Researcher: A tyrosine sits on a helix of the target, among leucine, valine and methionine side chains, facing a 72-residue minibinder. The target is an ATPase from Paracoccus aurantiacus, or possibly one domain of it.

Target sequence: MDFTVFCIFDHPPAKVYAAVAEPDQLQQHFTTAGAKGVMQSGATVTWEFADFPGPFDVQVIEAVPGEKLVFDWGHPSGDGRNRVTFTFEEIAPGRTRVEVSETGWQPTADGLKFAYGNVMGWSYMLATMRTWLDHGISRREGMFR

Starting binder: GDGFLSQEEFLEAILRFILKKITIFLYIKFQDLPDDAGNDEVYDEKMDKLFDSFEEMKKKPEKFVEKLEKSS

Predicted structure:
């Protein structure tokens, strides 16, 4: 069982990709307790979230700059390791559609409950990433006020 | 493929439909948030309502799926 979320960014794919792959940027809009390591094929990077116990090891399967990120992780909602795919498609000059897909959810009531957490998590990440790219503002901490 | 589904295939189709509805709901709600720092009170109010709506929206589908699992 899987899901896909998306957002459109008024920035070129290389810039949007860097906001995810570069730890100094990712910690501004997503990994608010820190990020270590640039996402590269075969690397293991570390993510920490202020609102979740961590750290989380992220195994990067494939990193194609400006186009695609594929990784496996043990997600914050707790059950197992899932595969996440980011795609970055230039839909017009300086405009990028990002899709985030996550698979590995059990097709059960419990799997649904865990998947809800990450549908929310990725949807929120895409919104805070757009605010970061557009304005240089960190909004991640507002999710649980 | 064919017009006949197993109980497991039917349950998975329902779960995919529920997740798709949630993704559309969250997309719309996050698009409605102000994206500048000068509007923190409006942002906070809308985020609180979004979170409350999300928590409420989960309840009926979760109960429905639990019932389907028990009847299979």
């Amino acid at each position: 069982m899987d899901f896909t979320v998306f957002c459109i960014f008024d920035h070129p794919p290389a810039k949007v990709y860097a906001a995810v792959a570069e730890p100094d940027q990712l910690q501004q809009h997503f990994t608010t307790a820190g990020a270590k390591g640039v996402m590269q094929s075969g690397a293991t990077v570390t993510w920490e979230f202020a609102d979740f116990p961590g750290p989380f090891d992220v195994q990067v399967i494939e990193a194609v700059p400006g186009e695609k990120l594929v990784f496996d992780w043990g997600h914050p909602s707790g059950d197992g390791r899932n595969r996440v795919t980011f795609t970055f498609e230039e839909i017009a000059p300086g405009r990028t559609r990002v899709e985030v897909s996550e698979t590995g959810w059990q097709p059960t009531a419990d799997g649904l409950k865990f998947a809800y957490g990450n549908v929310m998590g990725w949807s929120y990440m895409l919104a805070t990433m757009r605010t970061w790219l557009d304005h240089g503002i960190s909004r991640r901490e507002g999710m649980f006020r | 493929g064919d017009g006949f589904l197993s109980q497991e295939e039917f349950l998975e189709a329902i779960l995919r439909f529920i997740l798709k509805k949630i993704t559309i709901f969250l997309y719309i709600k996050f698009q409605d948030l102000p994206d500048d720092a000068g509007n923190d009170e409006v942002y906070d109010e809308k985020m609180d309502k979004l979170f409350d709506s999300f928590e409420e929206m989960k309840k009926k589908p979760e109960k429905f799926v639990e019932k389907l699992e028990k009847s299979s």

Modeller: That tyrosine is the target's Tyr116, and both binder helices reach it. All structures and binding effects here are computed, not measured. Each variant is compared with the parent, the best design up to that point.

Researcher: The binder's Val65, in helix 2, rests against the target's Ala109. What does V65F do?

Modeller: Predicted binding is much weaker, and the model cannot place the binder reliably. A phenyl ring may be too large for a spot that valine fills.

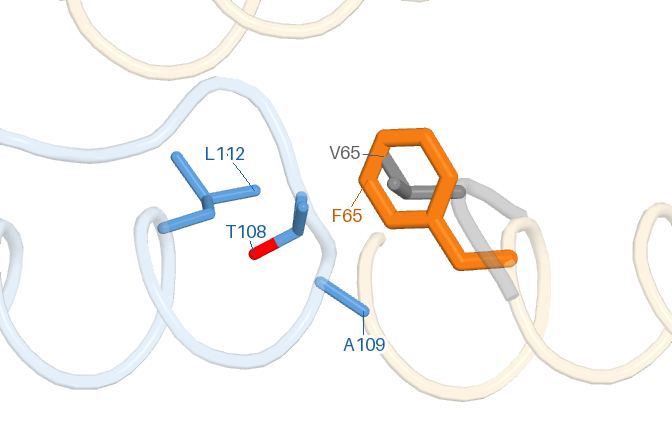
V65F near the target's Thr108, Ala109 and Leu112, with the old side chain gray, the new one orange and target residues blue. In every panel, a dashed line is a polar contact in that particular model; the text counts only contacts that most of the models share.

Researcher: Asp48, also in the binder's helix 2, only grazes the target's Arg145. What about D48P?

Modeller: The predicted effect is strongly negative, with no dependable bound structure. Proline lacks a backbone amide hydrogen and probably disrupts the helix.

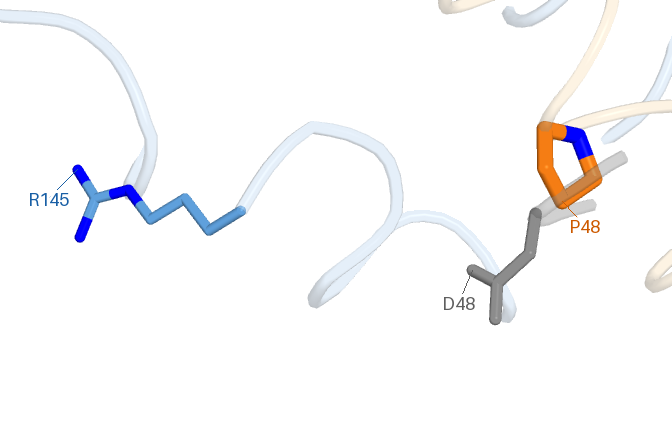
D48P beside the target's Arg145.

Researcher: Further along, the binder's Phe51 lies against the target's Phe144. And F51M?

Modeller: The modelled interaction gets weaker. Methionine touches the target's Met120 instead, and the binder's Asp35 gains a backbone hydrogen bond to target His135. Apparently these do not make up for the lost aromatic pairing.

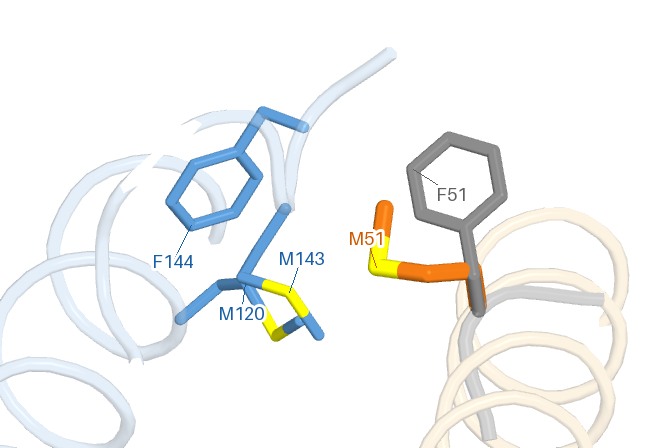
F51M with the target's Met120, Met143 and Phe144.

Researcher: Glu66, in binder helix 2, just brushes the target's Ala109. How does E66M fare?

Modeller: It is far less likely to bind, by the model, and its placement is uncertain. So light a contact does not explain this, though the lost charge may matter.

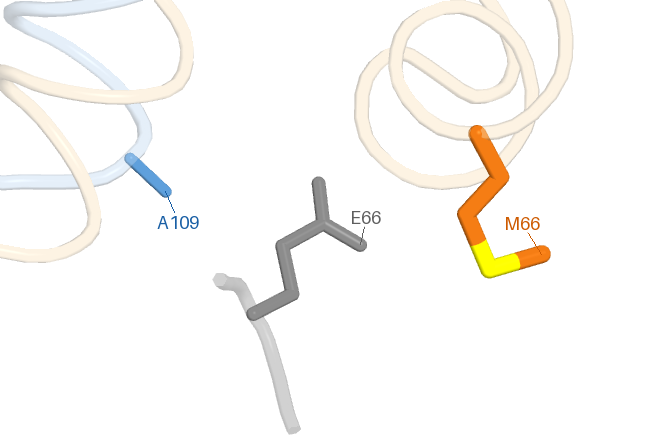
E66M overlaid on the parent's pose, near the target's Ala109.

Researcher: One turn back, the binder's Glu62 leans on the target's Lys113 and Tyr116. What happens with E62R?

Modeller: Predicted binding is sharply reduced, and no trustworthy pose emerges. Arginine would put a positive charge near that lysine, so repulsion is plausible.

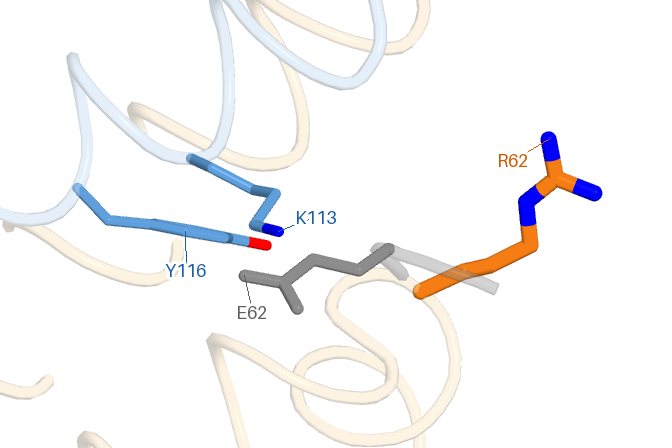
E62R overlaid on the parent's pose, with the target's Lys113 and Tyr116.

Researcher: Met47, in binder helix 2, sits against the target's Tyr124. Suppose the substitution is M47Y?

Modeller: The modelled interaction gets much weaker, and the binding geometry is in doubt. A rigid ring may not fit where flexible methionine does.

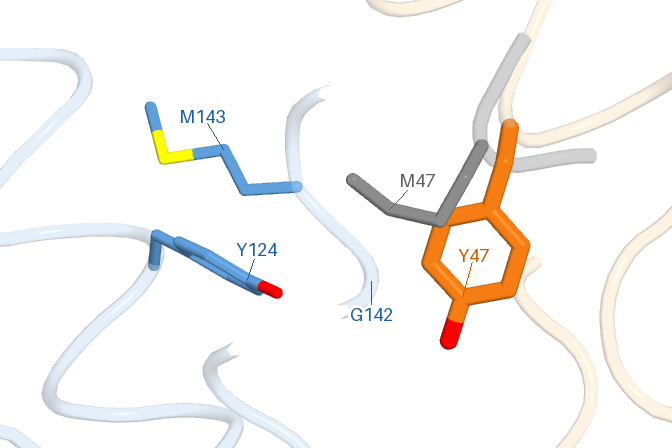
M47Y overlaid on the parent's pose, with the target's Tyr124, Gly142 and Met143.

Researcher: In helix 1, the binder's Leu15 nestles among the target's Met1, Pro107, Thr108 and Leu112. What does L15F give?

Modeller: A large negative predicted effect. Phenylalanine keeps those partners, but the binder's Glu12 loses Pro107 and its Arg16 stops packing against Met1. The ring perhaps fits this hollow less well than leucine.

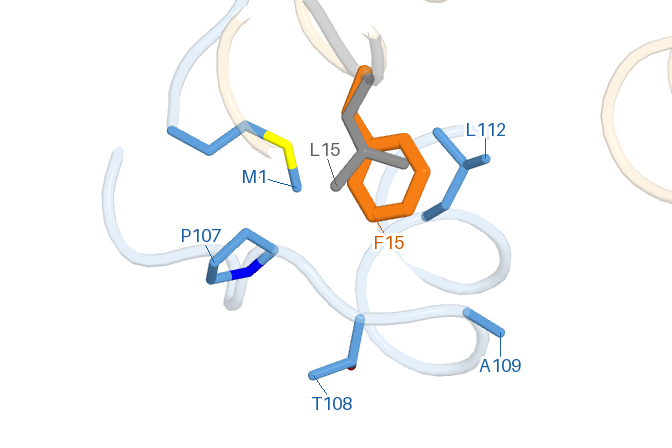
L15F among the target's Met1, Pro107, Thr108, Ala109 and Leu112.

Researcher: Back at the binder's Phe51, which meets the target's Phe144, what about F51V?

Modeller: Predicted binding is far weaker, without a reliable pose. Valine is short and suits helices less well. Together with the methionine result, this suggests the position favors an aromatic ring.

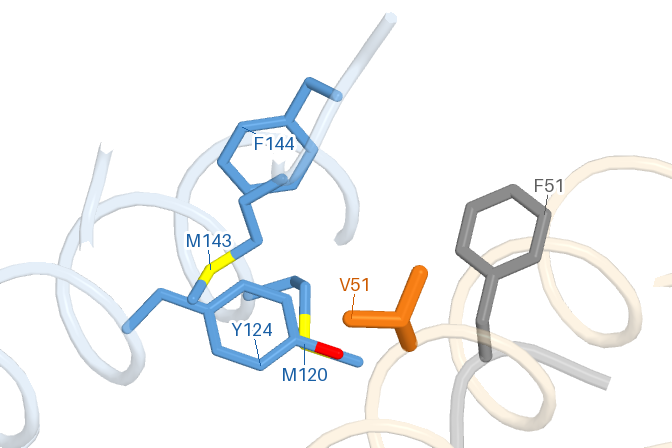
F51V with the target's Met120, Tyr124, Met143 and Phe144.

Researcher: Gln31, in binder helix 1, hydrogen-bonds to the target's Arg130. And Q31E?

Modeller: The variant is much less likely to bind, by the model, which settles on no convincing arrangement. Glutamate could in principle pair with arginine, so the contacts leave this unexplained.

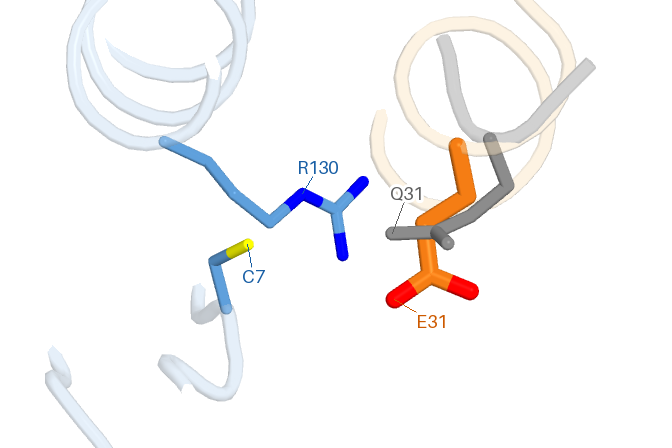
Q31E overlaid on the parent's pose, with the target's Cys7 and Arg130.

Researcher: Late in helix 2, the binder's Glu69 touches the target's Thr108 and Ala109 and hydrogen-bonds to the Ala109 backbone. How does E69D do?

Modeller: Predicted binding is greatly reduced, and the pose is unreliable. Aspartate keeps the charge but is one carbon shorter, so it may not reach that backbone.

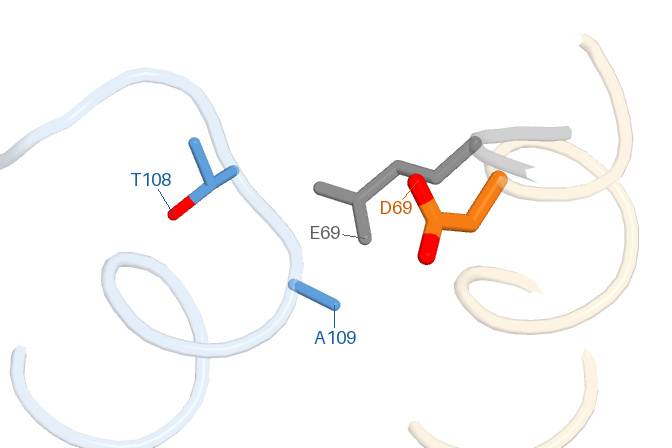
E69D overlaid on the parent's pose, with the target's Thr108 and Ala109.

Researcher: Ile18, in binder helix 1, contacts the target's Leu112 and Tyr116. What comes of I18L?

Modeller: Predicted binding is stronger, and this variant becomes the parent. Leucine keeps Leu112 but leaves Tyr116, which the binder's Pro61 now touches. The binder's Ile22 gains the target's Val119, while its Arg16 stops packing against Met1. Moving the side chain's branch away from the backbone may let the neighbors settle better.

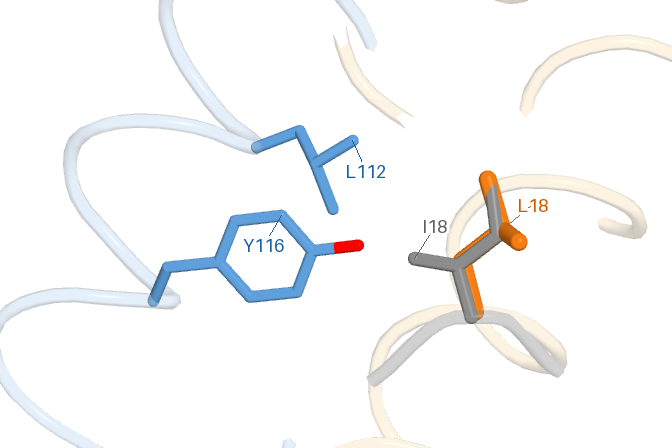
I18L with the target's Leu112 and Tyr116.

Researcher: In this parent, binder Leu15 still meets the target's Met1, Pro107, Thr108 and Leu112. What about L15R?

Modeller: The modelled interaction gets far weaker. Arginine hydrogen-bonds to the Pro107 backbone and touches Thr108, Ala109 and Leu112, but gives up Met1, which the binder's Arg16 regains. The binder's Ile22, Glu62 and Val65 lose the target's Val119, Tyr116 and Ala109, respectively. A long, charged side chain probably suits this largely nonpolar hollow poorly.

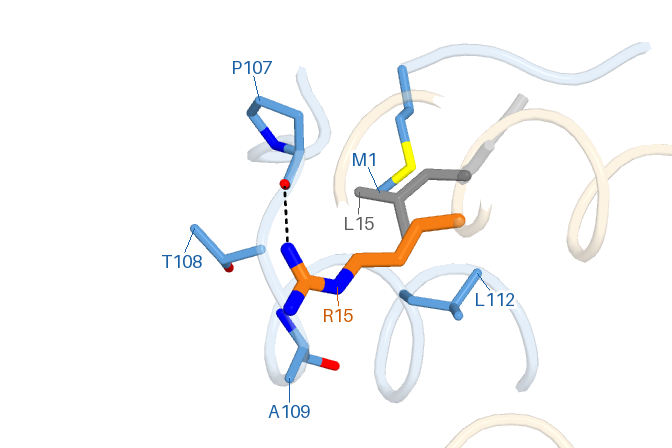
L15R among the target's Met1, Pro107, Thr108, Ala109 and Leu112.

Researcher: Tyr27, in binder helix 1, lies against Phe6 on a target strand. What does Y27V do?

Modeller: The predicted effect is negative. Valine touches the target's Val5 and Phe6, and the binder's Asp48 gains a salt bridge to target Arg145. However, binder Ile22 loses Val119 and binder Thr23 loses Val5. The broader ring likely supports this side of the interface better.

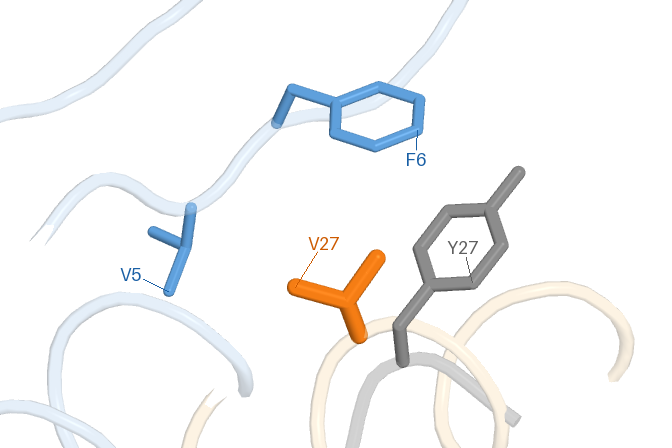
Y27V with the target's Val5 and Phe6.

Researcher: Returning to the binder's Glu62, against the target's Lys113 and Tyr116, how does E62Y fare?

Modeller: Predicted binding is reduced. Tyrosine keeps those contacts and adds the target's Leu112, so wider contact is not enough. Both replacements here remove a negative charge near Lys113, which may be their shared cost.

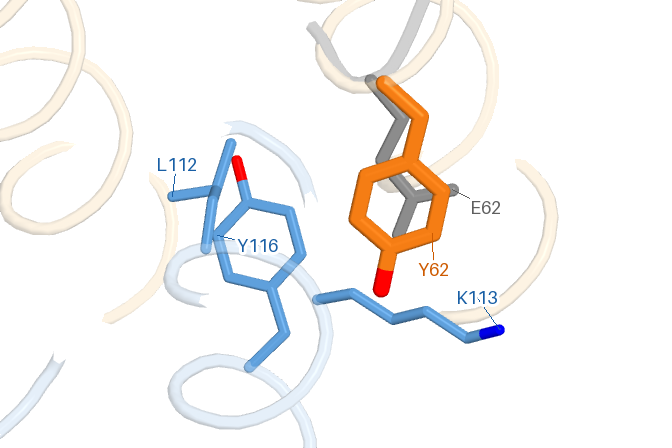
E62Y with the target's Leu112, Lys113 and Tyr116.

Researcher: Phe54, in binder helix 2, presses on the target's Tyr116 and Met120. And F54Y?

Modeller: By the model, it is far less likely to bind, and no credible complex appears. The added hydroxyl may be crowded, or buried without a hydrogen-bonding partner.

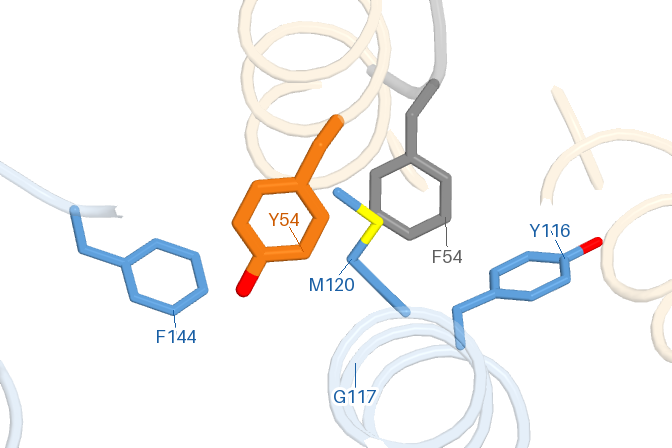
F54Y overlaid on the parent's pose, with the target's Tyr116, Gly117, Met120 and Phe144.

Researcher: Ile22, in binder helix 1, touches the target's Tyr116 and Val119. What happens with I22M?

Modeller: Predicted binding is improved, so this becomes the parent, with I18L retained. Methionine has the same partners, so the contacts alone do not explain the gain. Its unbranched, flexible chain may fit them more closely.

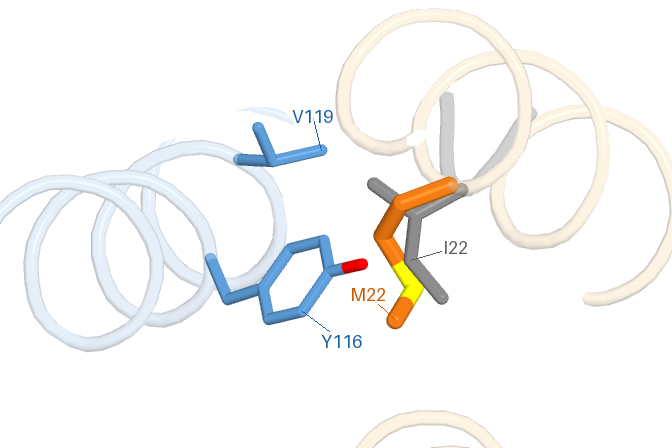
I22M with the target's Tyr116 and Val119.

Researcher: With both substitutions in place, binder Leu15 still sits among the target's Met1, Pro107, Thr108 and Leu112. What does L15F do here?

Modeller: The modelled interaction gets weaker, though by less than in the starting design. Phenylalanine keeps the same partners, and no contacts are lost elsewhere. Leucine's shape again seems the better match.

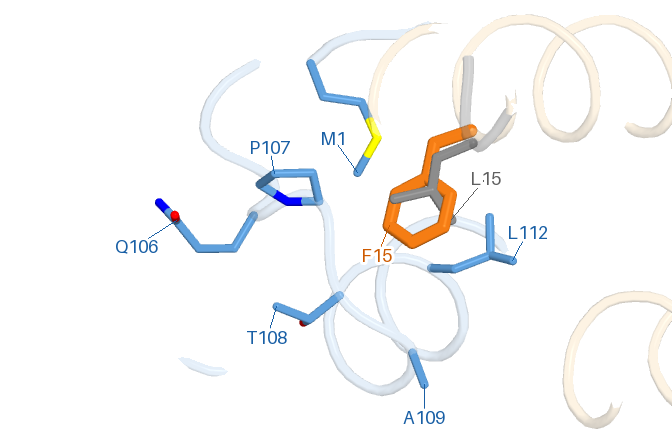
L15F among the target's Met1, Gln106, Pro107, Thr108, Ala109 and Leu112.

Researcher: Which design is best overall?

Modeller: The one carrying I18L and I22M. Its predicted binding is much stronger than the starting design's, and its interface is modelled with confidence.

Final binder: GDGFLSQEEFLEAILRFLLKKMTIFLYIKFQDLPDDAGNDEVYDEKMDKLFDSFEEMKKKPEKFVEKLEKSS

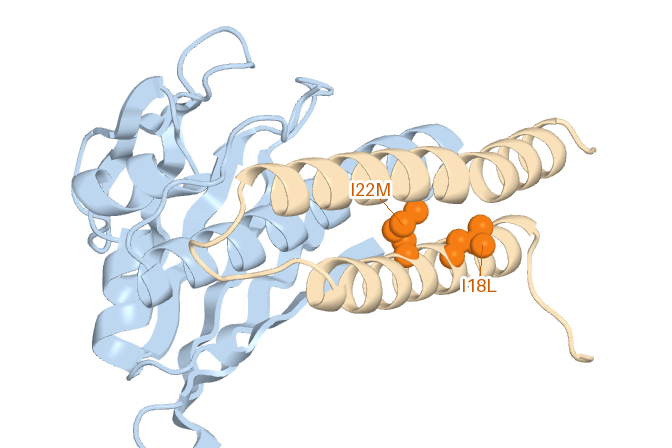
The final complex, with the target pale blue, the binder pale orange and the side chains of I18L and I22M as orange spheres.

Researcher: So what does this target want from a binder?

Modeller: The predictions favor a well-fitted nonpolar face over the target's Leu112, Tyr116, Val119, Met120 and Tyr124. Binder helix 1 supplies Leu15, Leu18, Leu19, Met22, Leu26 and Phe30, with leucine preferred to isoleucine at 18 and methionine at 22. Helix 2 adds flexible Met47, Leu50, Phe54 and compact Val65. Aromatic rings are favored at binder positions 27 and 51, although Phe51 no longer contacts the target in the final model.

Around that face, the predictions favor glutamates on the binder: Glu62 near the target's Lys113, Glu66 forming a salt bridge to that lysine in the final model, and Glu69 reaching the Ala109 backbone. Glutamine is preferred to glutamate at binder position 31, for unclear reasons.

On the binder, they argue against aromatic rings at 15, 47, 62 and 65, arginine at 15 or 62, a hydroxyl at 54, a shorter acid at 69 and proline within helix 2 at 48.